# Side-chain replacements in a minibinder against ParE

The target was the plasmid stabilization system protein ParE from Algoriphagus.

Target sequence: MRIHFTEEAWNSLDKTTDFYLFELDIPAFIVDKIIRELLKKVQLLVENPYLGQKEPFLSHLGKNHRRIFYMNIKIIYRIEEDELYITDFFDSRQNPSKMKS

Starting binder: MESQRKAYRAVKKDVKEILLQNDDKELTLETVLKIISIIGKRFFSNKEVPDMSPIVVIMIIRFIRRNLSTSMSSVVEFLDALDDEDWLELEEE

Predicted structure:
Amino acid sequence: MRIHFTEEAWNSLDKTTDFYLFELDIPAFIVDKIIRELLKKVQLLVENPYLGQKEPFLSHLGKNHRRIFYMNIKIIYRIEEDELYITDFFDSRQNPSKMKS
Amino acid sequence: MESQRKAYRAVKKDVKEILLQNDDKELTLETVLKIISIIGKRFFSNKEVPDMSPIVVIMIIRFIRRNLSTSMSSVVEFLDALDDEDWLELEEE
């Protein structure tokens, strides 16, 4: 199954990890581990695309957005034409209206 | 000083070798995870003095993963075009 990451998904991941590095002073090796574990979770989705639950906040869009979790981060994705689209790495402590589709 | 530059060149060389093993194939998530693991093992598993800024390592990882589905030879060309000094100076404080 082919995988796509939207620019918004990468931007969300970068913003969150910058916040960890520069505002929370989390050691870089921990941030590196968080990134690796998120990408491993995405690799699991390539193998099992329906593993995640439907994302209720995006259900009104009618595109069957799904999510899985790692720590406080939702990996928001959808499946279209047998291809996997990662649309957000969403910190679940944020206002859900900031979630990218 | 020059040890940071040496470490960056060693990582760059290792990454290029992995990418060139698959020349015209697209960079896959599986290959990205292998590269990140190699970089992490080199710079974060050794508790001795790291030769490269941890922030520069994170920036390299960002670049690699954002080039998913790009041909591996094209990513190598971009890495060759990067000035070693530009990357190392991202951490200037």

All structures and binding effects here were computed, not measured, and could be mistaken.

## Candidate 1: L33A, F44W, P54A

Put simply, these binder replacements made predicted binding much weaker. L33 had rested against the target's L39 and K40, and F44 against its A28, F29 and D32. Shrinking one and enlarging the other may have spoiled both fits. No reliable pose emerged, so the starting design remained the running best.

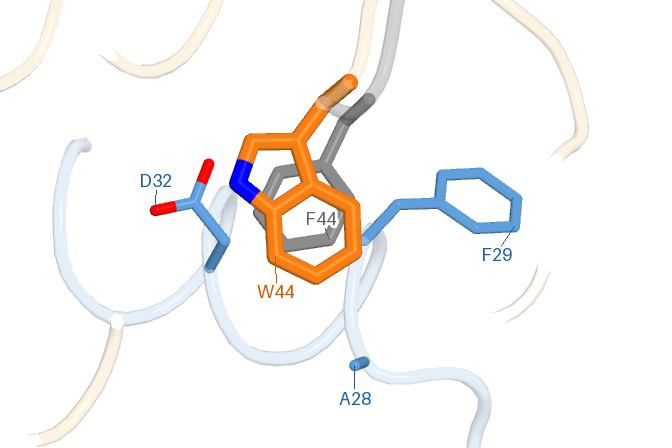
F44W overlaid on the earlier pose near target A28, F29 and D32, with the old side chain gray, the new one orange and target residues blue. Throughout, dashed lines are the polar contacts of just the one model drawn; the description keeps to bonds found in a majority of the models.

## Candidate 2: P54E, R65N, R66K, L68I

The computed verdict was greatly reduced binding, without a dependable pose. Binder R65 and R66 had both lain against the target's W10 and formed salt bridges with its D14. Asparagine lacks that reach and charge, while lysine offers fewer hydrogen bonds.

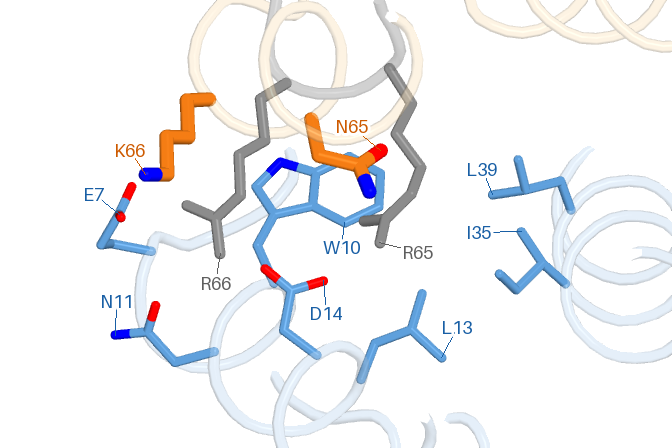
R65N and R66K overlaid on the earlier pose near target E7, W10 and D14.

## Candidate 3: E30H, I61Y, R65K, R66Y

This variant was expected to bind far less tightly than the running best, and its placement was uncertain. Binder R66 had paired with the target's E7 and D14, salt bridges that tyrosine cannot make.

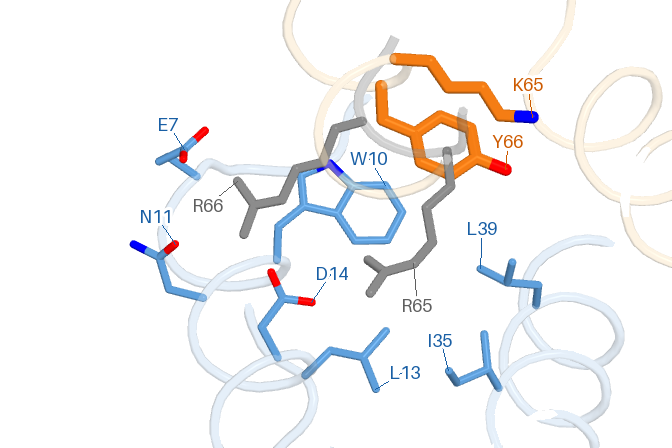
R65K and R66Y overlaid on the earlier pose near target E7, W10 and D14.

## Candidate 4: E26V, L33E, I55L

The predicted verdict was a large loss, with no settled pose. Valine could not keep binder E26's salt bridge to the target's R2, and L33E brought a charge toward its nonpolar L39. Either might have hurt.

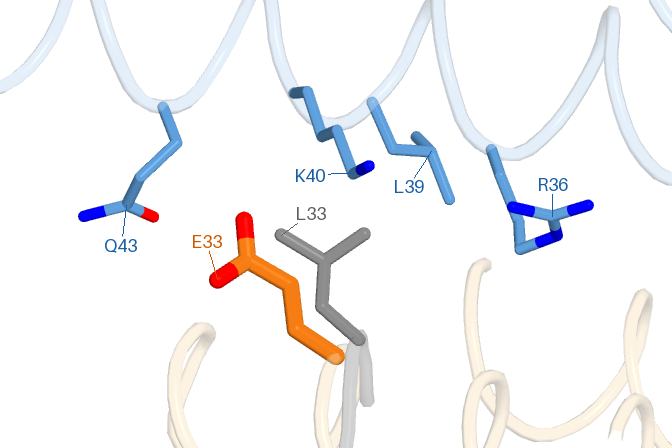
L33E overlaid on the earlier pose near target L39 and K40.

## Candidate 5: L29D, L33K, P54K, R66K

The modelled outcome was a steep decline, leaving the pose unresolved. Binder L29 and L33, on helix 2, had together covered the target's L39, V42, Q43 and K40. Charged groups there would probably be costly to shield from water.

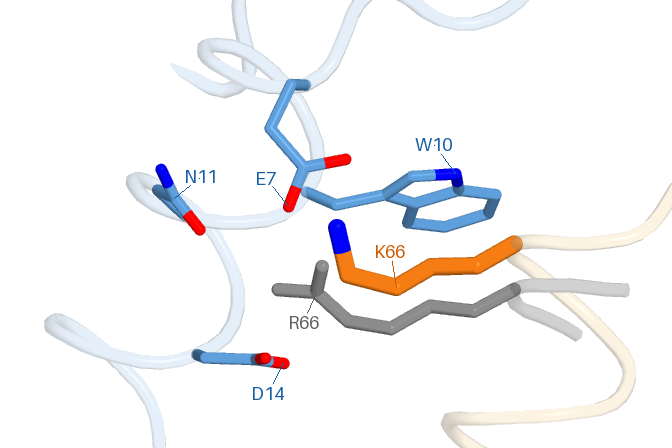
R66K overlaid on the earlier pose near target E7, W10, N11 and D14.

## Candidate 6: F44M, I61Y, R62T, R65V

In short, the binder was predicted to hold on much less tightly, with no trustworthy pose. Its R62 had formed salt bridges with the target's D14 and D18, and a hydrogen bond with T17. R62T and R65V together removed two positive charges facing this acidic patch.

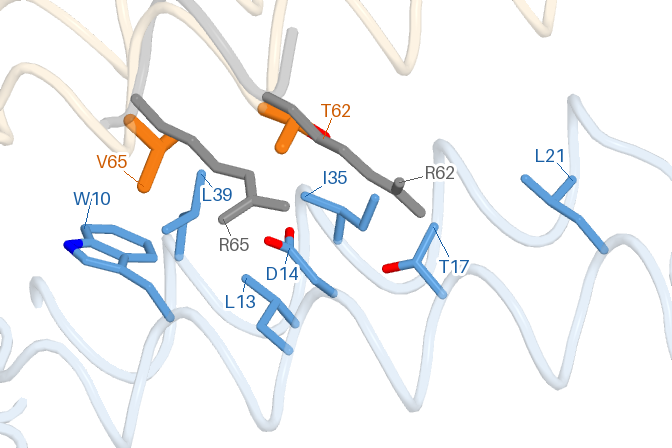
R65V and R62T near target W10, D14 and T17.

## Candidate 7: E30R, I61D, L68F

The prediction was sharply reduced binding and an uncertain pose. Binder I61 had only grazed the target's D32 and I35, but aspartate there might repel D32. The effect of enlarging binder L68, beside the target's F5 and W10, could not be separated out.

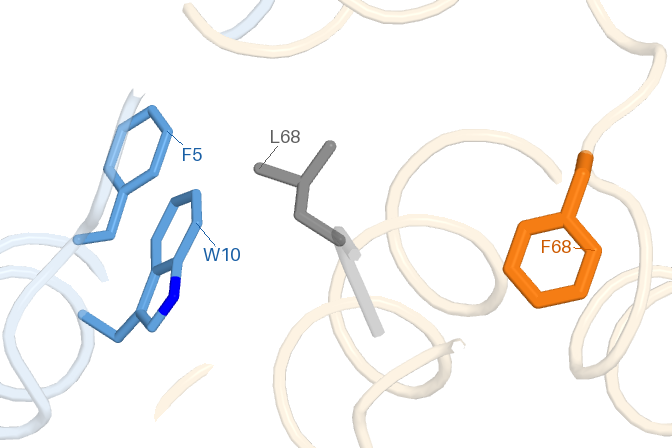
L68F overlaid on the earlier pose near target F5 and W10.

## Candidate 8: F44V, I61L, R62M, R66K

This candidate was expected to bind far more weakly and could not be placed reliably. Methionine lacked the charge that binder R62 had offered the target's D14 and D18, while valine offered less surface than binder F44 to the target's A28 and F29.

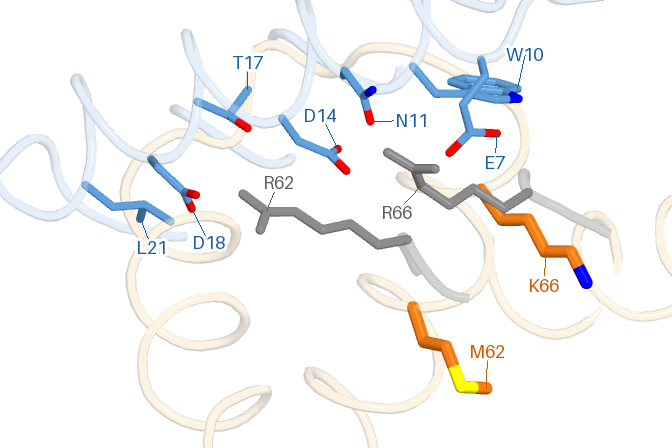
R62M and R66K near target E7, D14 and D18, overlaid on the earlier pose.

## Candidate 9: L29M, L33V, R65V, L68V

The computed result was a heavy loss, with no clear pose. All four binder positions had touched the target's hydrophobic F5, W10 or L39. The valines were nonpolar too, but perhaps too short to reach.

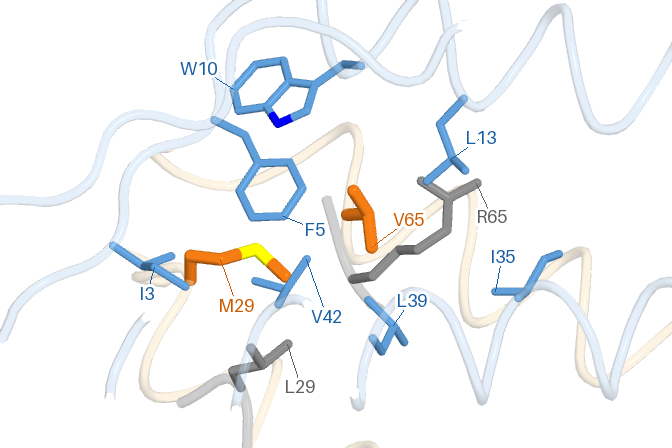
R65V and L29M near target W10, L39 and V42.

## Candidate 10: L29Q, L33A, I55T, I58E

Predicted binding fell steeply, and no convincing pose was found. The binder gave up nonpolar bulk facing the target's L39, V42 and F22, and I58E put an acid beside the target's D32. The starting design was still the running best.

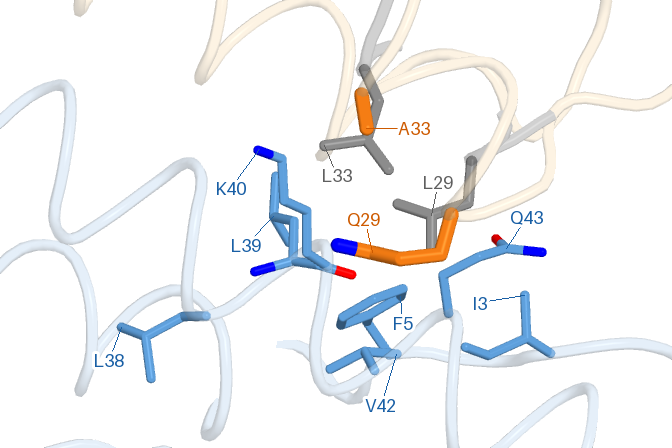
L29Q and L33A overlaid on the earlier pose near target L39, V42 and Q43.

## Candidate 11: E26R, P54D, R65Y, L68F

Put simply, this set tightened predicted binding, and all four replacements were carried forward. Binder Y65 kept contact with the target's W10 and L13, traded L39 for I35, and hydrogen-bonded to D14 in place of the salt bridge. Tyrosine's ring and hydroxyl plausibly suited this mixed surface.

Binder F68 met the target's I3 and F5 rather than F5 and W10, binder D54 settled against target A28, and the salt bridge to target R2 disappeared. No single replacement could be credited.

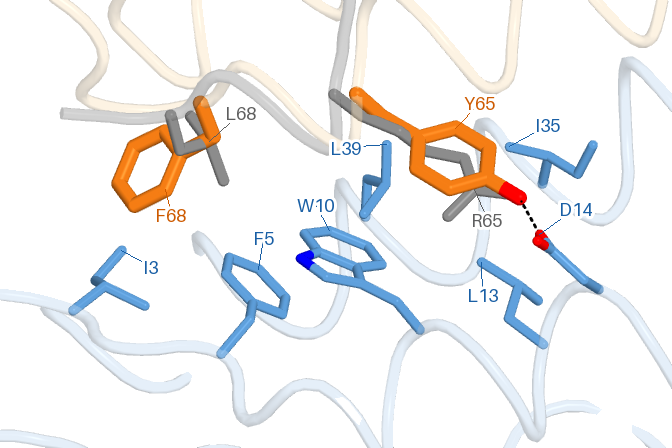
R65Y and L68F near target I3, F5, W10, L13, D14 and I35.

## Candidate 12: S37A, F44G, R62D

The modelled verdict was much weaker binding than the new running best, without a firm pose. Glycine removed the binder ring covering the target's A28 and F29. R62D reversed the charge facing its D14 and D18, probably turning attraction into repulsion.

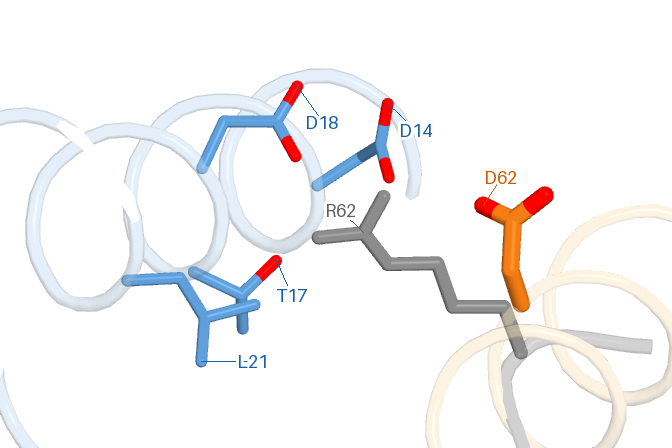
R62D near target D14, T17 and D18.

## Candidate 13: L29Y, P50A, Y65R

This variant was expected to bind far less well, and its pose was undetermined. Y65R restored the binder's original arginine, giving up the ring against the target's W10, L13 and I35. L29Y may also have crowded the target's L39 and V42.

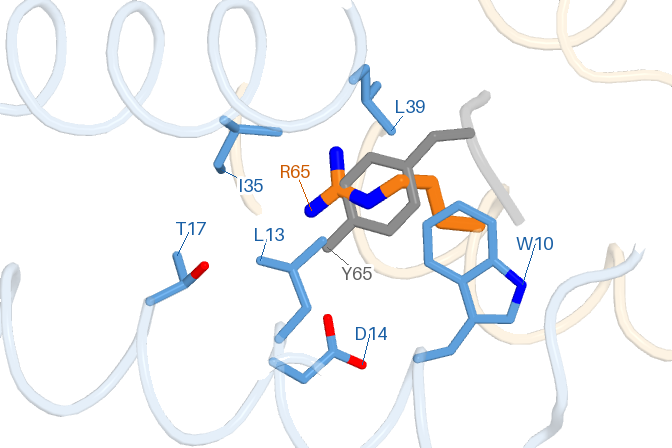
Y65R near target W10, L13, D14 and I35.

## Candidate 14: D51R, M59Y, S74E, V76I

The predicted verdict was a gain, and this became the running best. None of these binder positions had made steady contact before. Now loop residue R51 hydrogen-bonded to the backbone of the target's L21, and Y59 brushed its D18 and F22, perhaps extending the interface. Binder E74 and I76, on helix 4, still made no lasting contact.

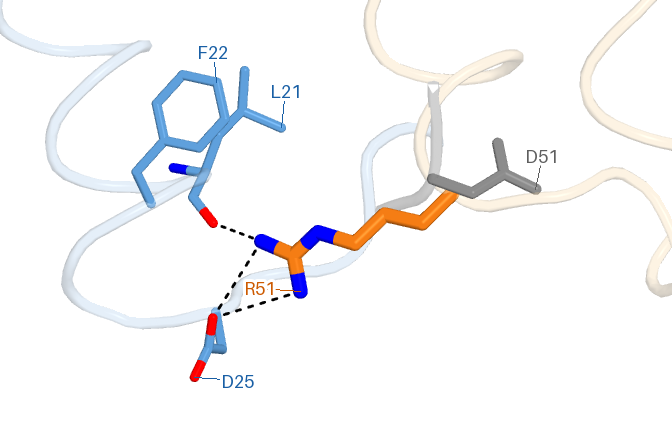
D51R near target L21, F22 and D25.

## Candidate 15: I36Q, F44E, R62K, Y65R

The computed outcome was a severe decline, with no reliable pose. F44E placed an acid beside the target's D32, and Y65R removed the ring against its W10. R62K kept a positive charge, but its own effect was hidden among the others.

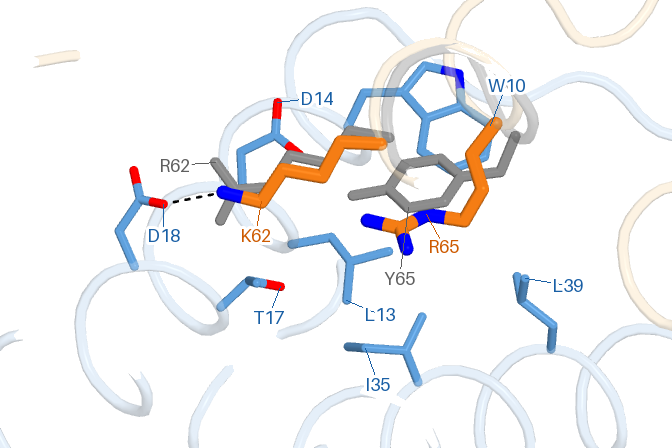
Y65R and R62K near target W10, D14 and D18.

## Candidate 16: L33Q, I36H, K47F, R62Y

In brief, predicted binding became much weaker and the pose doubtful. Binder L33 and I36 had both leaned on the target's R36, and both became more polar. R62Y forfeited the salt bridges to the target's D14 and D18.

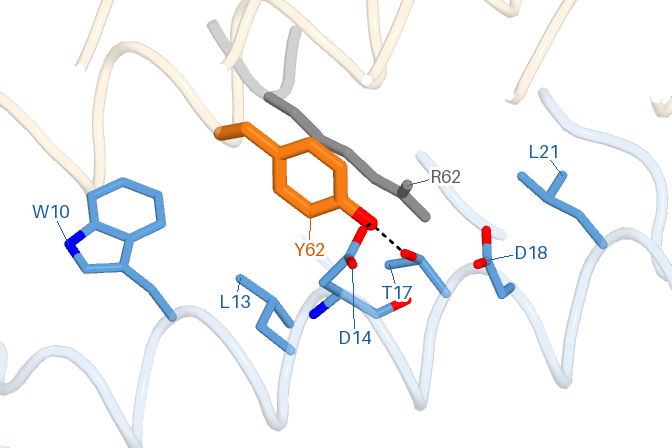
R62Y near target D14, T17 and D18.

## Candidate 17: L29M, Y59Q, R66P, F68P

The prediction was greatly reduced binding, with no secure placement. The prolines removed binder R66's links to the target's E7 and D14, and F68's ring against its I3 and F5. They may also have distorted the end of binder helix 3 and the following loop.

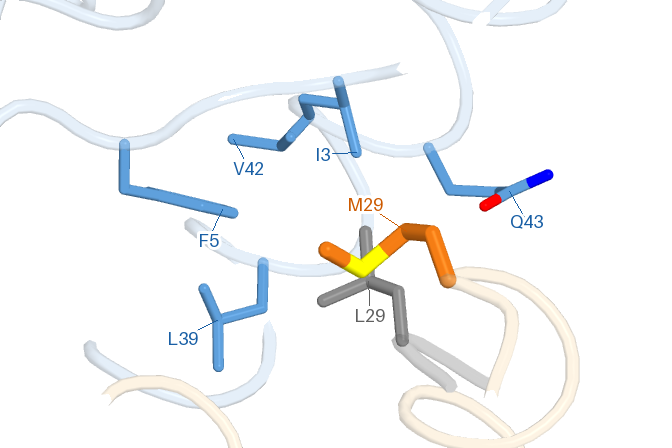
L29M near target L39, V42 and Q43.

## Candidate 18: G40S, R62K, D86N

This variant was expected to bind more tightly and became the running best. Binder G40 had scarcely reached the target's D32, whereas S40 hydrogen-bonded to both D32 and R36, a plausible source of the gain. Binder K62 kept arginine's salt bridges and hydrogen bonds, though not its packing against target D14. Binder N86 made no steady contact.

Elsewhere, binder Y59, Y65 and F68 gained packing against the target's F22, D14 and W10, respectively. Binder R51 lost its hydrogen bond, and L33 its contact with target R36.

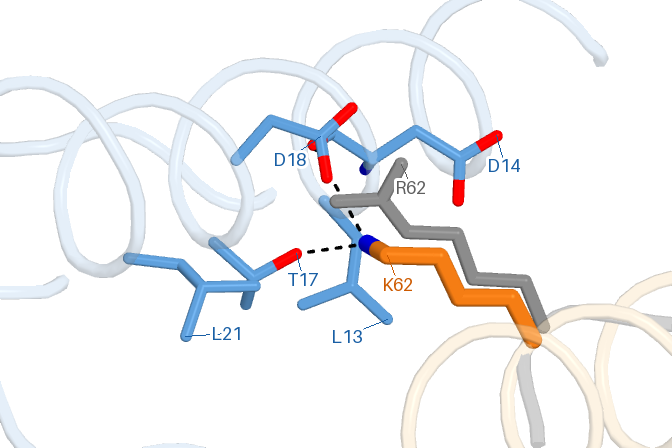
R62K near target D14, T17 and D18.

## Candidate 19: I36R, D54Q, Y65R, F68L

The modelled verdict was a large loss, so none of these was kept. Binder R65 formed a salt bridge with the target's D14 but lost tyrosine's contacts with L13 and I35, and binder L68 no longer reached target I3. Binder Q54 still touched target A28. New salt bridges, from binder R36 to target D32 and binder R51 to target D25, apparently could not offset the lost packing.

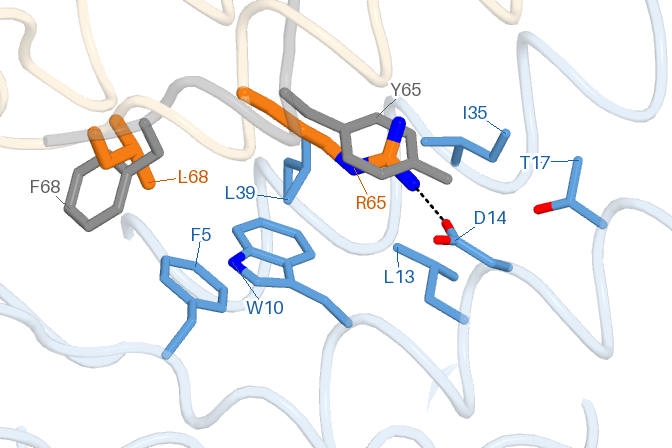
Y65R and F68L near target F5, W10, L13, D14 and I35.

## The best design

Candidate 18 was best overall, with a confidently modelled interface and far better predicted binding than the start. It carried E26R, G40S, D51R, P54D, M59Y, R62K, R65Y, L68F, S74E, V76I and D86N.

Final binder: MESQRKAYRAVKKDVKEILLQNDDKRLTLETVLKIISIISKRFFSNKEVPRMSDIVVIYIIKFIYRNFSTSMSEVIEFLDALDDENWLELEEE

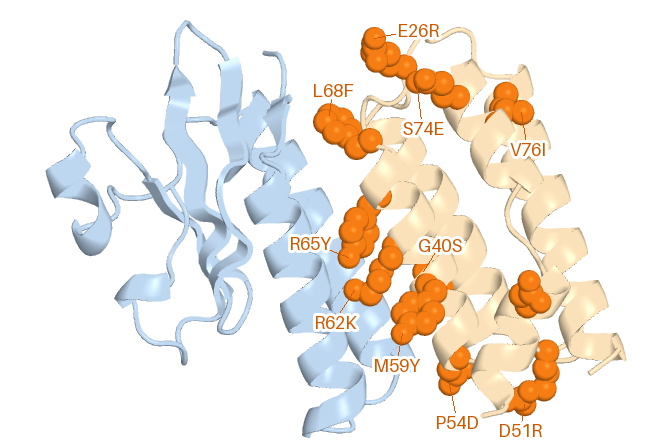
The final complex, with the target pale blue, the binder pale orange and side chains differing from the start as orange spheres.

## What the predictions favored

Because replacements always came in groups, these preferences were inferences. On binder helix 2, the predictions favored leucines at 29 and 33 against the target's L39, isoleucine at 36 against its R36, and phenylalanine at 44 against its A28 and F29. A small hydrogen-bonding serine at 40 suited the target's D32 and R36.

On binder helix 3, they favored isoleucines at 55, 58 and 61 and tyrosine at 59, covering the target's L21, F22, V31 and I35. Lysine or arginine at 62 and arginine at 66 matched the target's acidic E7, D14 and D18. Tyrosine at 65 and phenylalanine at 68 covered its I3, F5, W10 and L13.

The predictions disfavored shrinking or charging the binder's hydrophobic contacts, removing positive charge at 62 or 66, and placing acids at 44, 58 or 61, beside the target's D32.